The target was myoglobin from Sauria.

Target sequence: MGLSDEEWKKVVDIWGKVEPDLPSHGQEVIIRMFQNHPETQDRFAKFKNLKTLDEMKNSEDLKKHGTTVLTALGRILKQKGHHEAEIAPLAQTHANTHKIPIKYLEFICEVIVGVIAEKHSADFGADSQEAMRKALELFRNDMASRYKELGFQG

Starting minibinder sequence: PLARLYSVFFRMLQPLFFSHEIYQAQKASGPPDADLTEEQFWDRMWDELARELEEVLRELDAQ

In silico complex, binder last:
Amino acid sequence: MGLSDEEWKKVVDIWGKVEPDLPSHGQEVIIRMFQNHPETQDRFAKFKNLKTLDEMKNSEDLKKHGTTVLTALGRILKQKGHHEAEIAPLAQTHANTHKIPIKYLEFICEVIVGVIAEKHSADFGADSQEAMRKALELFRNDMASRYKELGFQG
Amino acid sequence: PLARLYSVFFRMLQPLFFSHEIYQAQKASGPPDADLTEEQFWDRMWDELARELEEVLRELDAQ
């Protein structure tokens, strides 16, 4: 069960509005992740001492971090769900290192949709939000399935 | 190069959830990581991931 061509068009179209200002979007994604899930900030030495919203907004490293994450995600989204063969080797490689629990993938997906909705409320209506949510959940669910095939819990 | 894109993406997400554990494991591996503070380690690793992403995107665009 994937996205229709129309749904993928909505995903790609809204991502086209995100791309001209990736640093701002990336910054907001990281900040909101820390606000909604403070345990993630405490475990990241570089950012754990940013105590106020102003300090977070003034961190160039935080902005670069978010920019890089969203750059990679944008390219993944443009594969329109045809990434399954590429994910299988990745899940195998992570079997002997660190697995990202599926709930944390859920957290970041929720944050991404929320940030885009806030910044593009006029252009990111309910149908486009649902399409983006489905695209991110498709990626998350593919990873969850690969973890279960390898015997890991998500 | 698509597999590398996904690998880089996941390695960027890991610090959000497991930064201390990753640092401790890498520090235990010995040089060059044994000398670094956790902040220095992640500064270097993020720079390497960002450069790898740029390379991967360039390769994908050349296809």

All structures and binding changes described here were predicted by computation, and none was measured.

The first variant carried Phe18Tyr, in the loop after the binder's first helix, where phenylalanine lay against the target's Lys99 and Pro101. Should this edit be made, the prediction ran, recognition of the target would continue essentially unaltered. Tyrosine kept both contacts and added the target's Ile100, suggesting that either aromatic ring could serve. The starting sequence remained the working design.

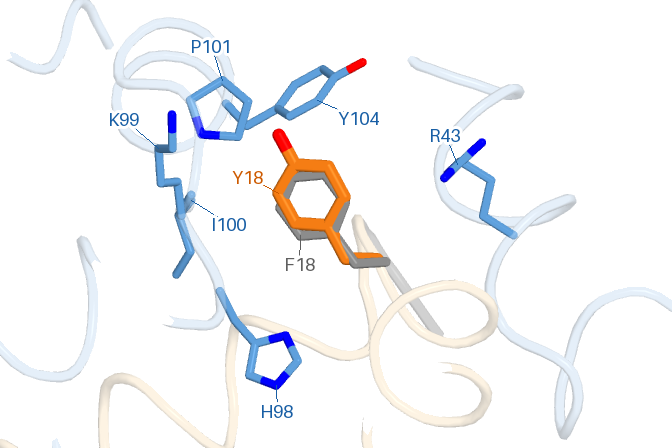
Phe18Tyr, with the old side chain in gray, the new one in orange and target residues, including Lys99, Ile100 and Pro101, in blue. Throughout, dashed lines are the polar contacts of just the one model drawn; the description keeps to bonds found in a majority of the models.

Leu60Phe replaced a leucine in the binder's third helix that rested on the target's Arg75. With this edit, the binder's predicted hold on the target loosened. Phenylalanine still met Arg75 and also reached the target's Gln79, so the contacts did not explain the loss, although a bulky ring may have fitted this site less well. Leu60 was retained.

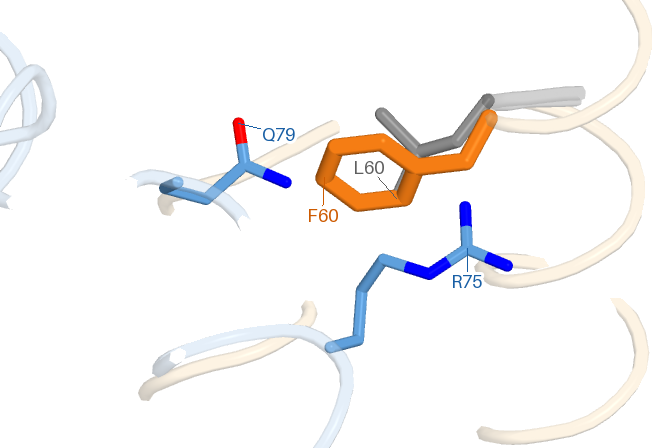
Leu60Phe beside the target's Arg75 and Gln79.

Pro15Phe changed a proline in the binder's first helix that touched the target's Phe44. The predicted outcome was a gain of affinity. The new ring made no consistent target contact in this model, but binder Phe18 now met target His98, and binder Trp42 met target Lys46 and His65. Because proline disrupts helical hydrogen bonding, its removal may have let the helix and its neighbors settle better. This variant became the working design.

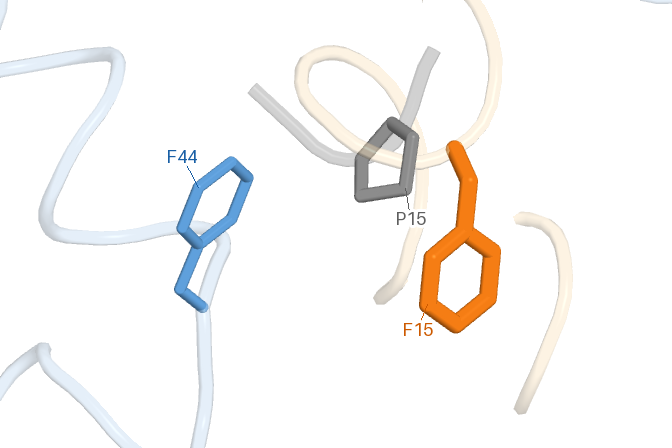
Pro15Phe with the target's Phe44.

The next variant combined Ala3Glu in the first helix with Trp42Glu in the third. Ala3 had grazed the target's Glu86, while Trp42 had lain against its Phe44, Lys46 and His65. Under these edits, the modelled interface became stronger. Glu3 only brushed the target's Glu86 and Pro89, whereas Glu42 fitted against the target loop from Phe44 to Lys46 and hydrogen-bonded to the backbone of Ala45 and Lys46. A carboxylate suits exposed backbone amides, which offered a plausible reason, but neither edit was made alone. Both entered the working design.

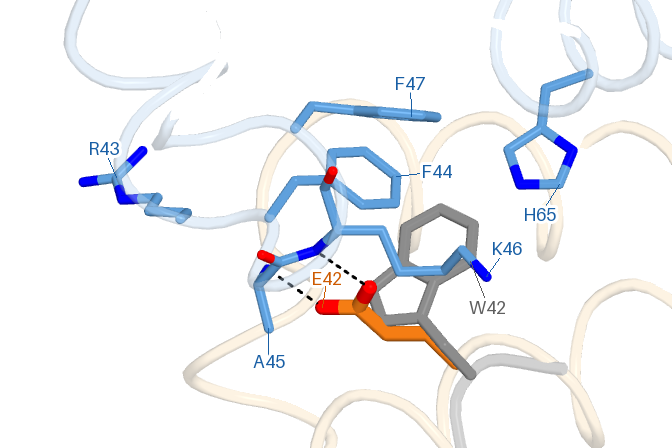
Trp42Glu beside the target's Phe44, Ala45, Lys46 and His65.

Met12Leu and His20Lys altered the first and second helices. Met12 had touched the target's Thr68 and Val69, and His20 had leaned on its Arg43, with a hydrogen bond joining their backbones. Through these edits the binder was modified, and its predicted affinity held roughly steady. The same contacts persisted, probably because leucine was similarly nonpolar and the backbone bond did not require histidine. Neither edit was kept.

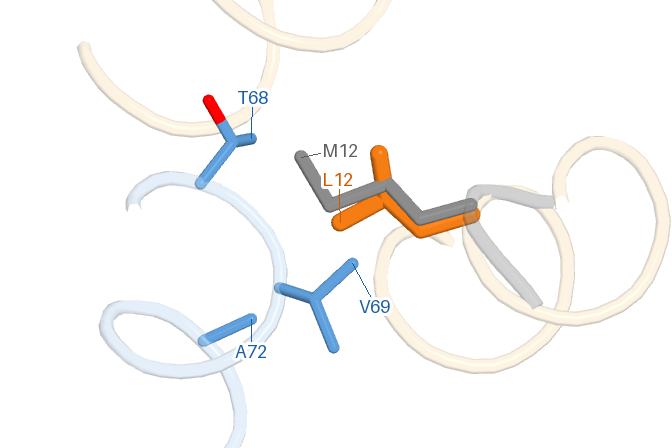
Met12Leu near the target's Thr68, Val69 and Ala72.

Glu3Tyr replaced the glutamate near the binder's amino terminus that skimmed the target's Glu86 and Pro89. Were this edit made, recognition was expected to stay much the same. Tyrosine settled against Glu86, but a contact at the rim of the interface apparently added little. The working design kept Glu3.

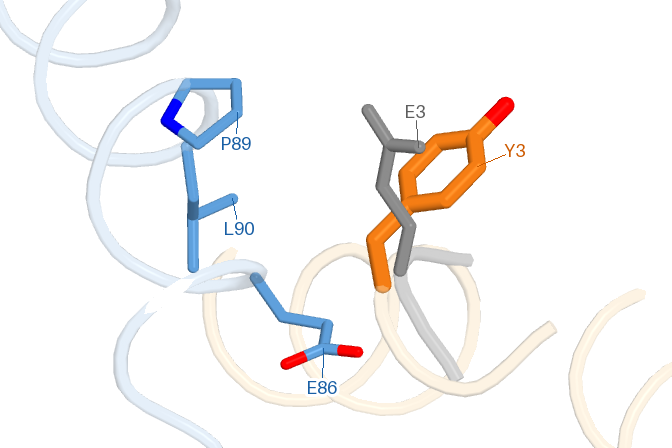
Glu3Tyr with the target's Glu86, Pro89 and Leu90.

Gln14Met was paired with Leu60Glu. In the first helix, Gln14 had hydrogen-bonded to the target backbone at His94 and His98 and touched Ile100, while Leu60 had rested on target Arg75. With the pair, the computed hold on the target loosened greatly. Met14 lay instead against the target's Pro101, Tyr147 and Phe152, and Glu60 formed a salt bridge with Arg75. Elsewhere, binder Tyr6 lost a hydrogen bond to target His83, and binder Phe17 and Phe18 parted from target Ile100 and Arg43, respectively. This wider disturbance may have outweighed the new contacts, though it could not be traced to either edit. Both were discarded.

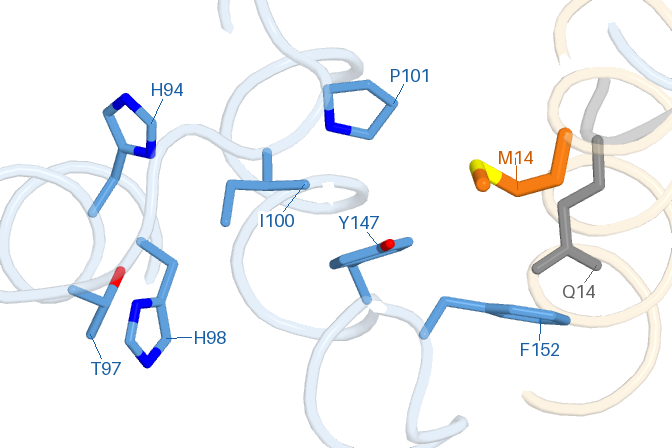
Gln14Met among the target's His94, His98, Ile100, Pro101, Tyr147 and Phe152.

Ser19Pro changed the start of the binder's second helix, where serine touched the target's Phe44. For this edit, the prediction was a gain of affinity. Proline lay against both Arg43 and Phe44 of the target, and binder Trp46 exchanged a contact with target Phe44 for one with Thr68. A compact, nonpolar residue may have suited the site, and proline is readily accommodated at the beginning of a helix. The edit joined the working design.

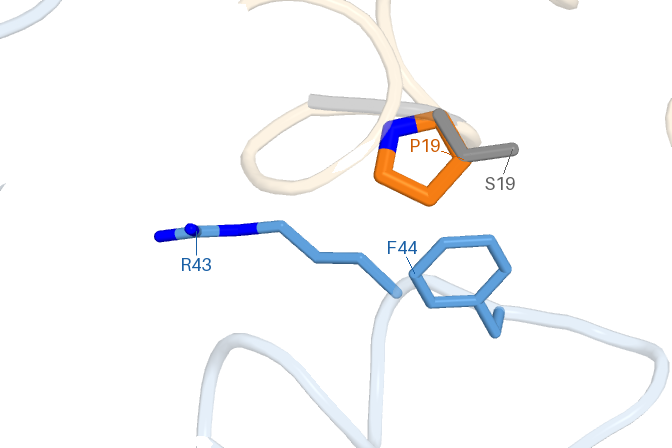
Ser19Pro beside the target's Arg43 and Phe44.

Leu16Ala and Leu53Glu were made together. Leu16, in the first helix, had nestled among the target's Ile30, Met33 and Phe44, and Leu53, in the third, had covered its Thr71 and Ala72. Under these edits, the predicted interface became far weaker. The binder could not be placed reliably, so no new contacts could be read. Shrinking one nonpolar side chain and charging another probably removed important hydrophobic packing, in unknown shares. Both leucines stayed.

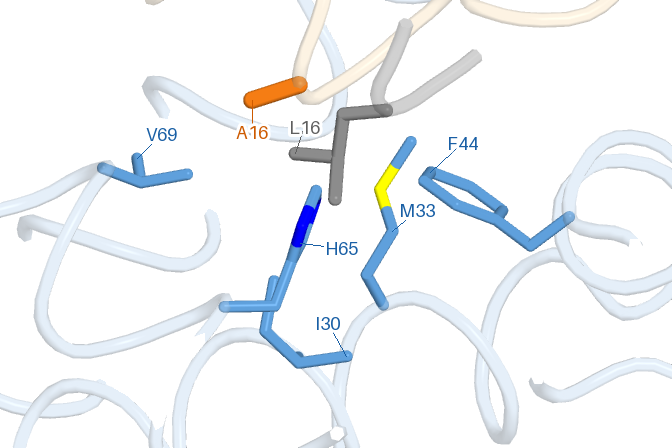
Leu16Ala with target residues including Ile30, Met33 and Phe44.

Leu53Gln altered only the leucine over the target's Thr71 and Ala72. The binder so modified held about steady in predicted affinity. Glutamine kept the Thr71 contact and hydrogen-bonded to the target backbone at Thr68, perhaps offsetting lost packing. A neutral polar residue was thus tolerated, which left open whether a charged one would be. The working design was unchanged.

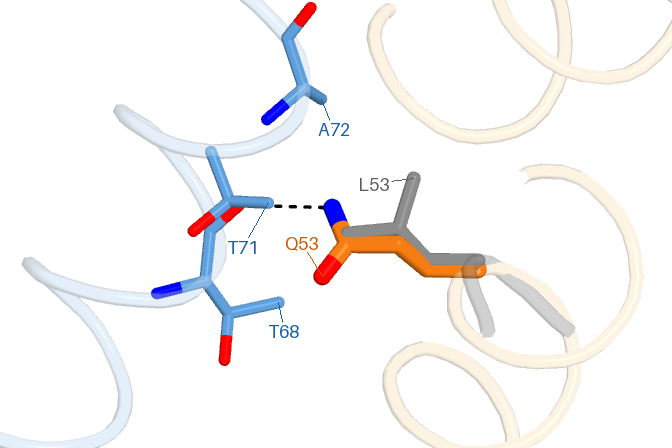
Leu53Gln beside the target's Thr68, Thr71 and Ala72.

Glu3Asp and Leu60Ser shortened side chains at opposite ends of the binder. Glu3 by now had no consistent partner, while Leu60 still met the target's Arg75. Should both edits be made, recognition was predicted to continue much as before. Asp3 only grazed target Ala88, and Ser60 scarcely reached Arg75, suggesting that neither position bore much of the interface. The edits were not carried forward.

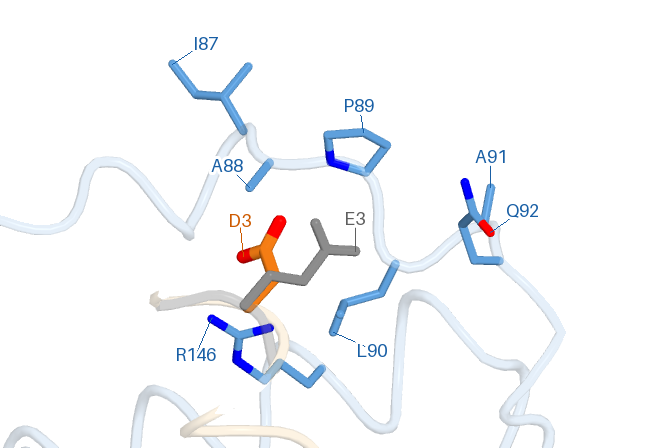
Glu3Asp near the target's Ile87, Ala88 and Pro89.

Leu2Pro was combined with Pro19Ala. Leu2, at the start of the first helix, had touched the target's Gln79 and His83, and Pro19 its Arg43 and Phe44. With these edits, the modelled hold was essentially unchanged. Pro2 made only glancing contacts, and Ala19 kept Phe44, while binder Glu21 moved against Arg43. Alanine seemed an adequate compact substitute at position 19, at least in this pairing. The working design stood.

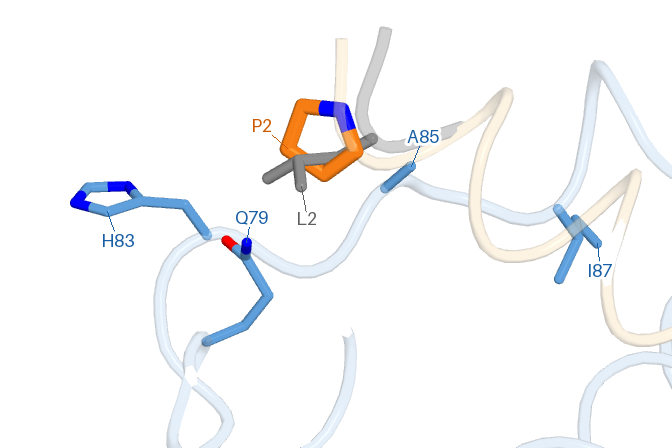
Leu2Pro with the target's Gln79, His83 and Ala85.

Gln14Glu replaced the first-helix glutamine that hydrogen-bonded to the target's His98 backbone and touched its Ile100. The predicted outcome was no appreciable change in affinity. Glutamate lay against both residues without the hydrogen bond, which suggested that the bond contributed little. Gln14 was retained.

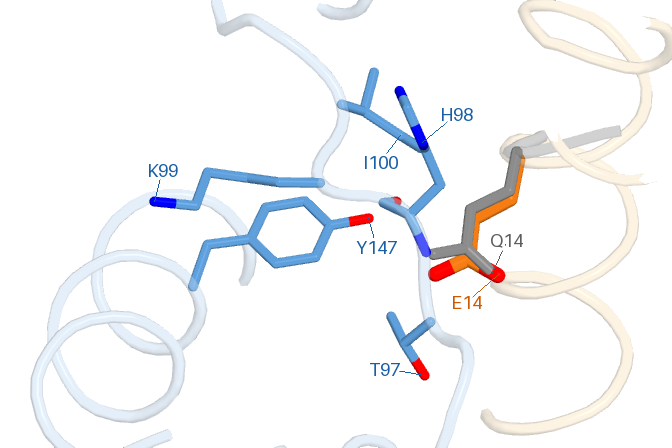
Gln14Glu beside the target's His98, Lys99 and Ile100.

Another variant joined Glu3Arg to Pro19Tyr. Glu3 had lacked a steady contact, and Pro19 had sat against the target's Arg43 and Phe44. Under this pair, the computed interface became much weaker. Arg3 reached target Pro89 and Tyr19 kept both of proline's partners, but losses elsewhere included binder Phe10 from target Tyr147 and binder Phe18 from target Arg43. The large ring may have displaced its neighbors, although the charge reversal at position 3 could also have mattered. Neither edit was adopted.

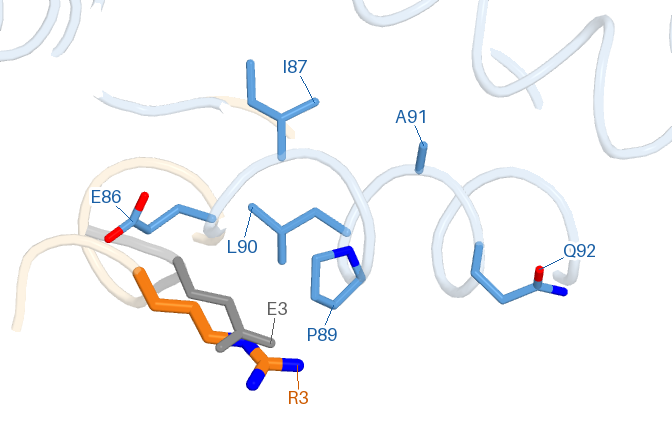
Glu3Arg near the target's Glu86, Pro89 and Leu90.

Phe18Val changed the binder's loop phenylalanine, which at this stage touched the target's Arg43, Pro101 and Tyr104. When the binder was modified in this way, its predicted affinity fell. Valine only brushed the target's His98, Lys99 and Pro101, and its short, branched side chain probably could not span the surface that an aromatic ring had covered. The working design kept Phe18.

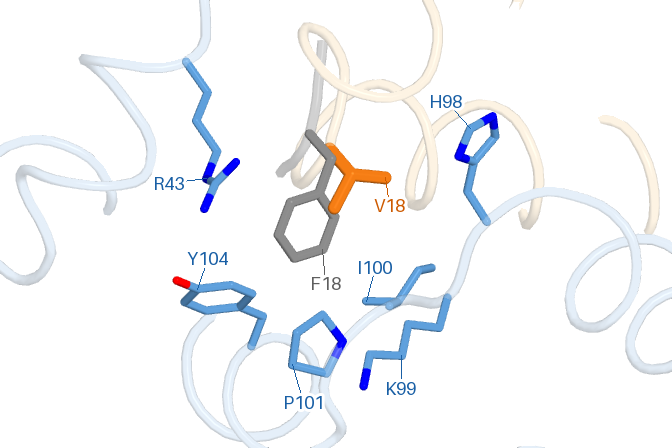
Phe18Val among the target's Arg43, His98, Lys99, Pro101 and Tyr104.

Phe18Asp replaced the same ring and came with Asp43Gln in the third helix. The binder's Asp43 had formed a salt bridge with target Lys46 while lying near the like charge of target Asp61. Were both edits made, recognition was expected to deteriorate. Asp18 formed a salt bridge with target Arg43, but binder Glu21 lost its own, and the contacts with target Pro101 and Tyr104 disappeared. Gln43 hydrogen-bonded to Lys46. Loss of the ring was a likely cause, given the valine result, though Asp43Gln may have contributed. Both edits were set aside.

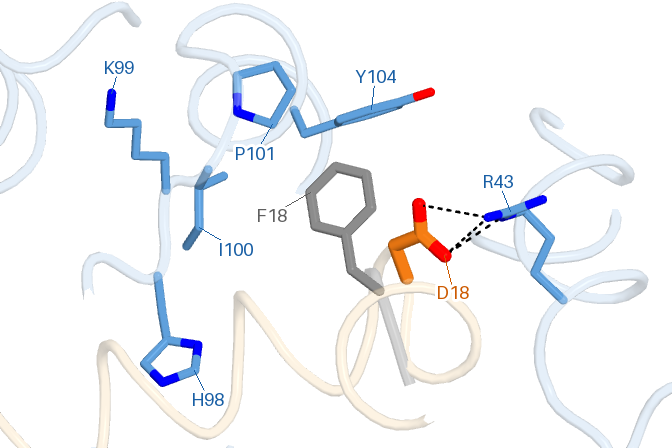
Phe18Asp with the target's Arg43, Pro101 and Tyr104.

Pro19Gln exchanged the proline that opened the second helix and touched the target's Arg43 and Phe44. With this edit, the predicted hold loosened. Glutamine kept only Phe44, and target Arg43 also lost its contact with binder Phe18 and its backbone hydrogen bond with binder His20. A longer, flexible polar residue seemed to unsettle this turn, and Pro19 remained.

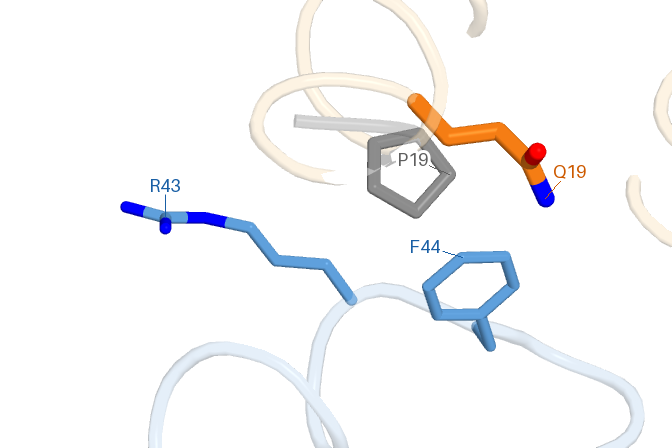
Pro19Gln beside the target's Arg43 and Phe44.

Gln14Ala trimmed the glutamine that met the target's His98 backbone and Ile100. The predicted outcome was about the same affinity. Alanine touched both residues without the hydrogen bond, again implying that the side-chain amide was dispensable. The edit was not taken up.

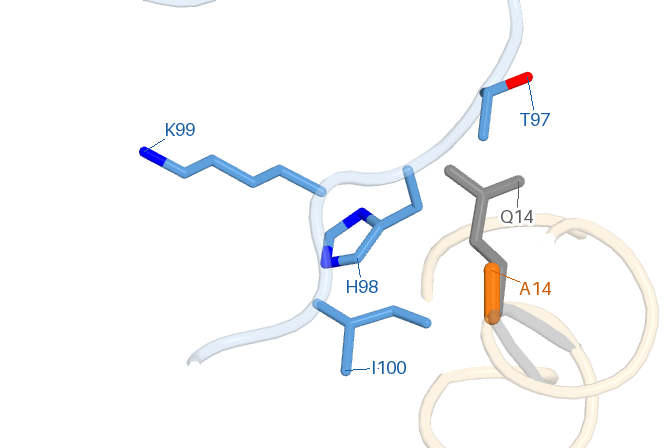
Gln14Ala near the target's Thr97, His98, Lys99 and Ile100.

Glu39Asp shortened a third-helix glutamate that lay against the target's Lys46. Under this edit, the modelled interface became neither clearly stronger nor weaker. Aspartate formed a salt bridge with Lys46, while binder Trp46 lost contact with target Thr68. The changes may have cancelled, or competition from water may have left the ion pair worth little. The working design kept Glu39.

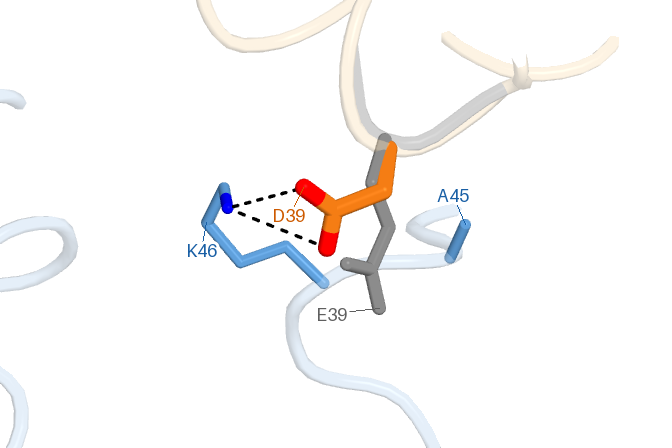
Glu39Asp beside the target's Ala45 and Lys46.

The best design overall carried Ala3Glu, Pro15Phe, Ser19Pro and Trp42Glu. Its interface was modelled with confidence, and its predicted binding was far better than that of the starting design.

Final sequence: PLERLYSVFFRMLQFLFFPHEIYQAQKASGPPDADLTEEQFEDRMWDELARELEEVLRELDAQ

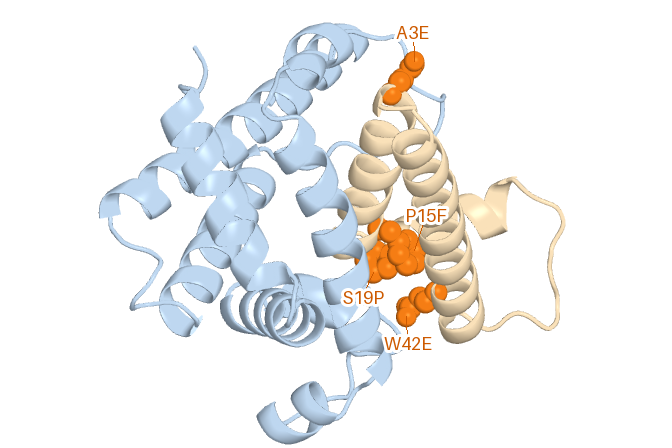
The final complex, with the target in pale blue, the binder in pale orange and the side chains that differ from the start as orange spheres.

Taken together, the predictions favored a binder that laid a nonpolar helical face against this myoglobin. Binder Leu5, Tyr6, Phe9, Phe10 and Leu13 covered a surface including target Ala72, Ile76, Phe139 and Met143, although these positions were never edited. Binder Leu16 and Phe17 extended that face to target Ile30, Met33, Phe44 and Tyr104. Nearby in the binder, the predictions preferred phenylalanine to proline at position 15, where the ring finally rested on target Phe44, along with an aromatic ring at 18 and a compact residue such as proline at 19. On the third helix, Glu42, which arrived together with Glu3, bonded to the target backbone at Ala45 and Lys46, while Trp46 met target His65.

Binder positions 3 and 14 tolerated several substitutions, and 53 accepted glutamine. The predictions disfavored removing the ring at 18, placing glutamine at 19 or placing phenylalanine at 60. The largest predicted losses came from pairs whose effects were not separated: Gln14Met with Leu60Glu, Leu16Ala with Leu53Glu, and Glu3Arg with Pro19Tyr. An added salt bridge or rim contact was no assurance of improvement, and the favored designs preserved both the hydrophobic face and the close fit around the target segment from Arg43 to Lys46.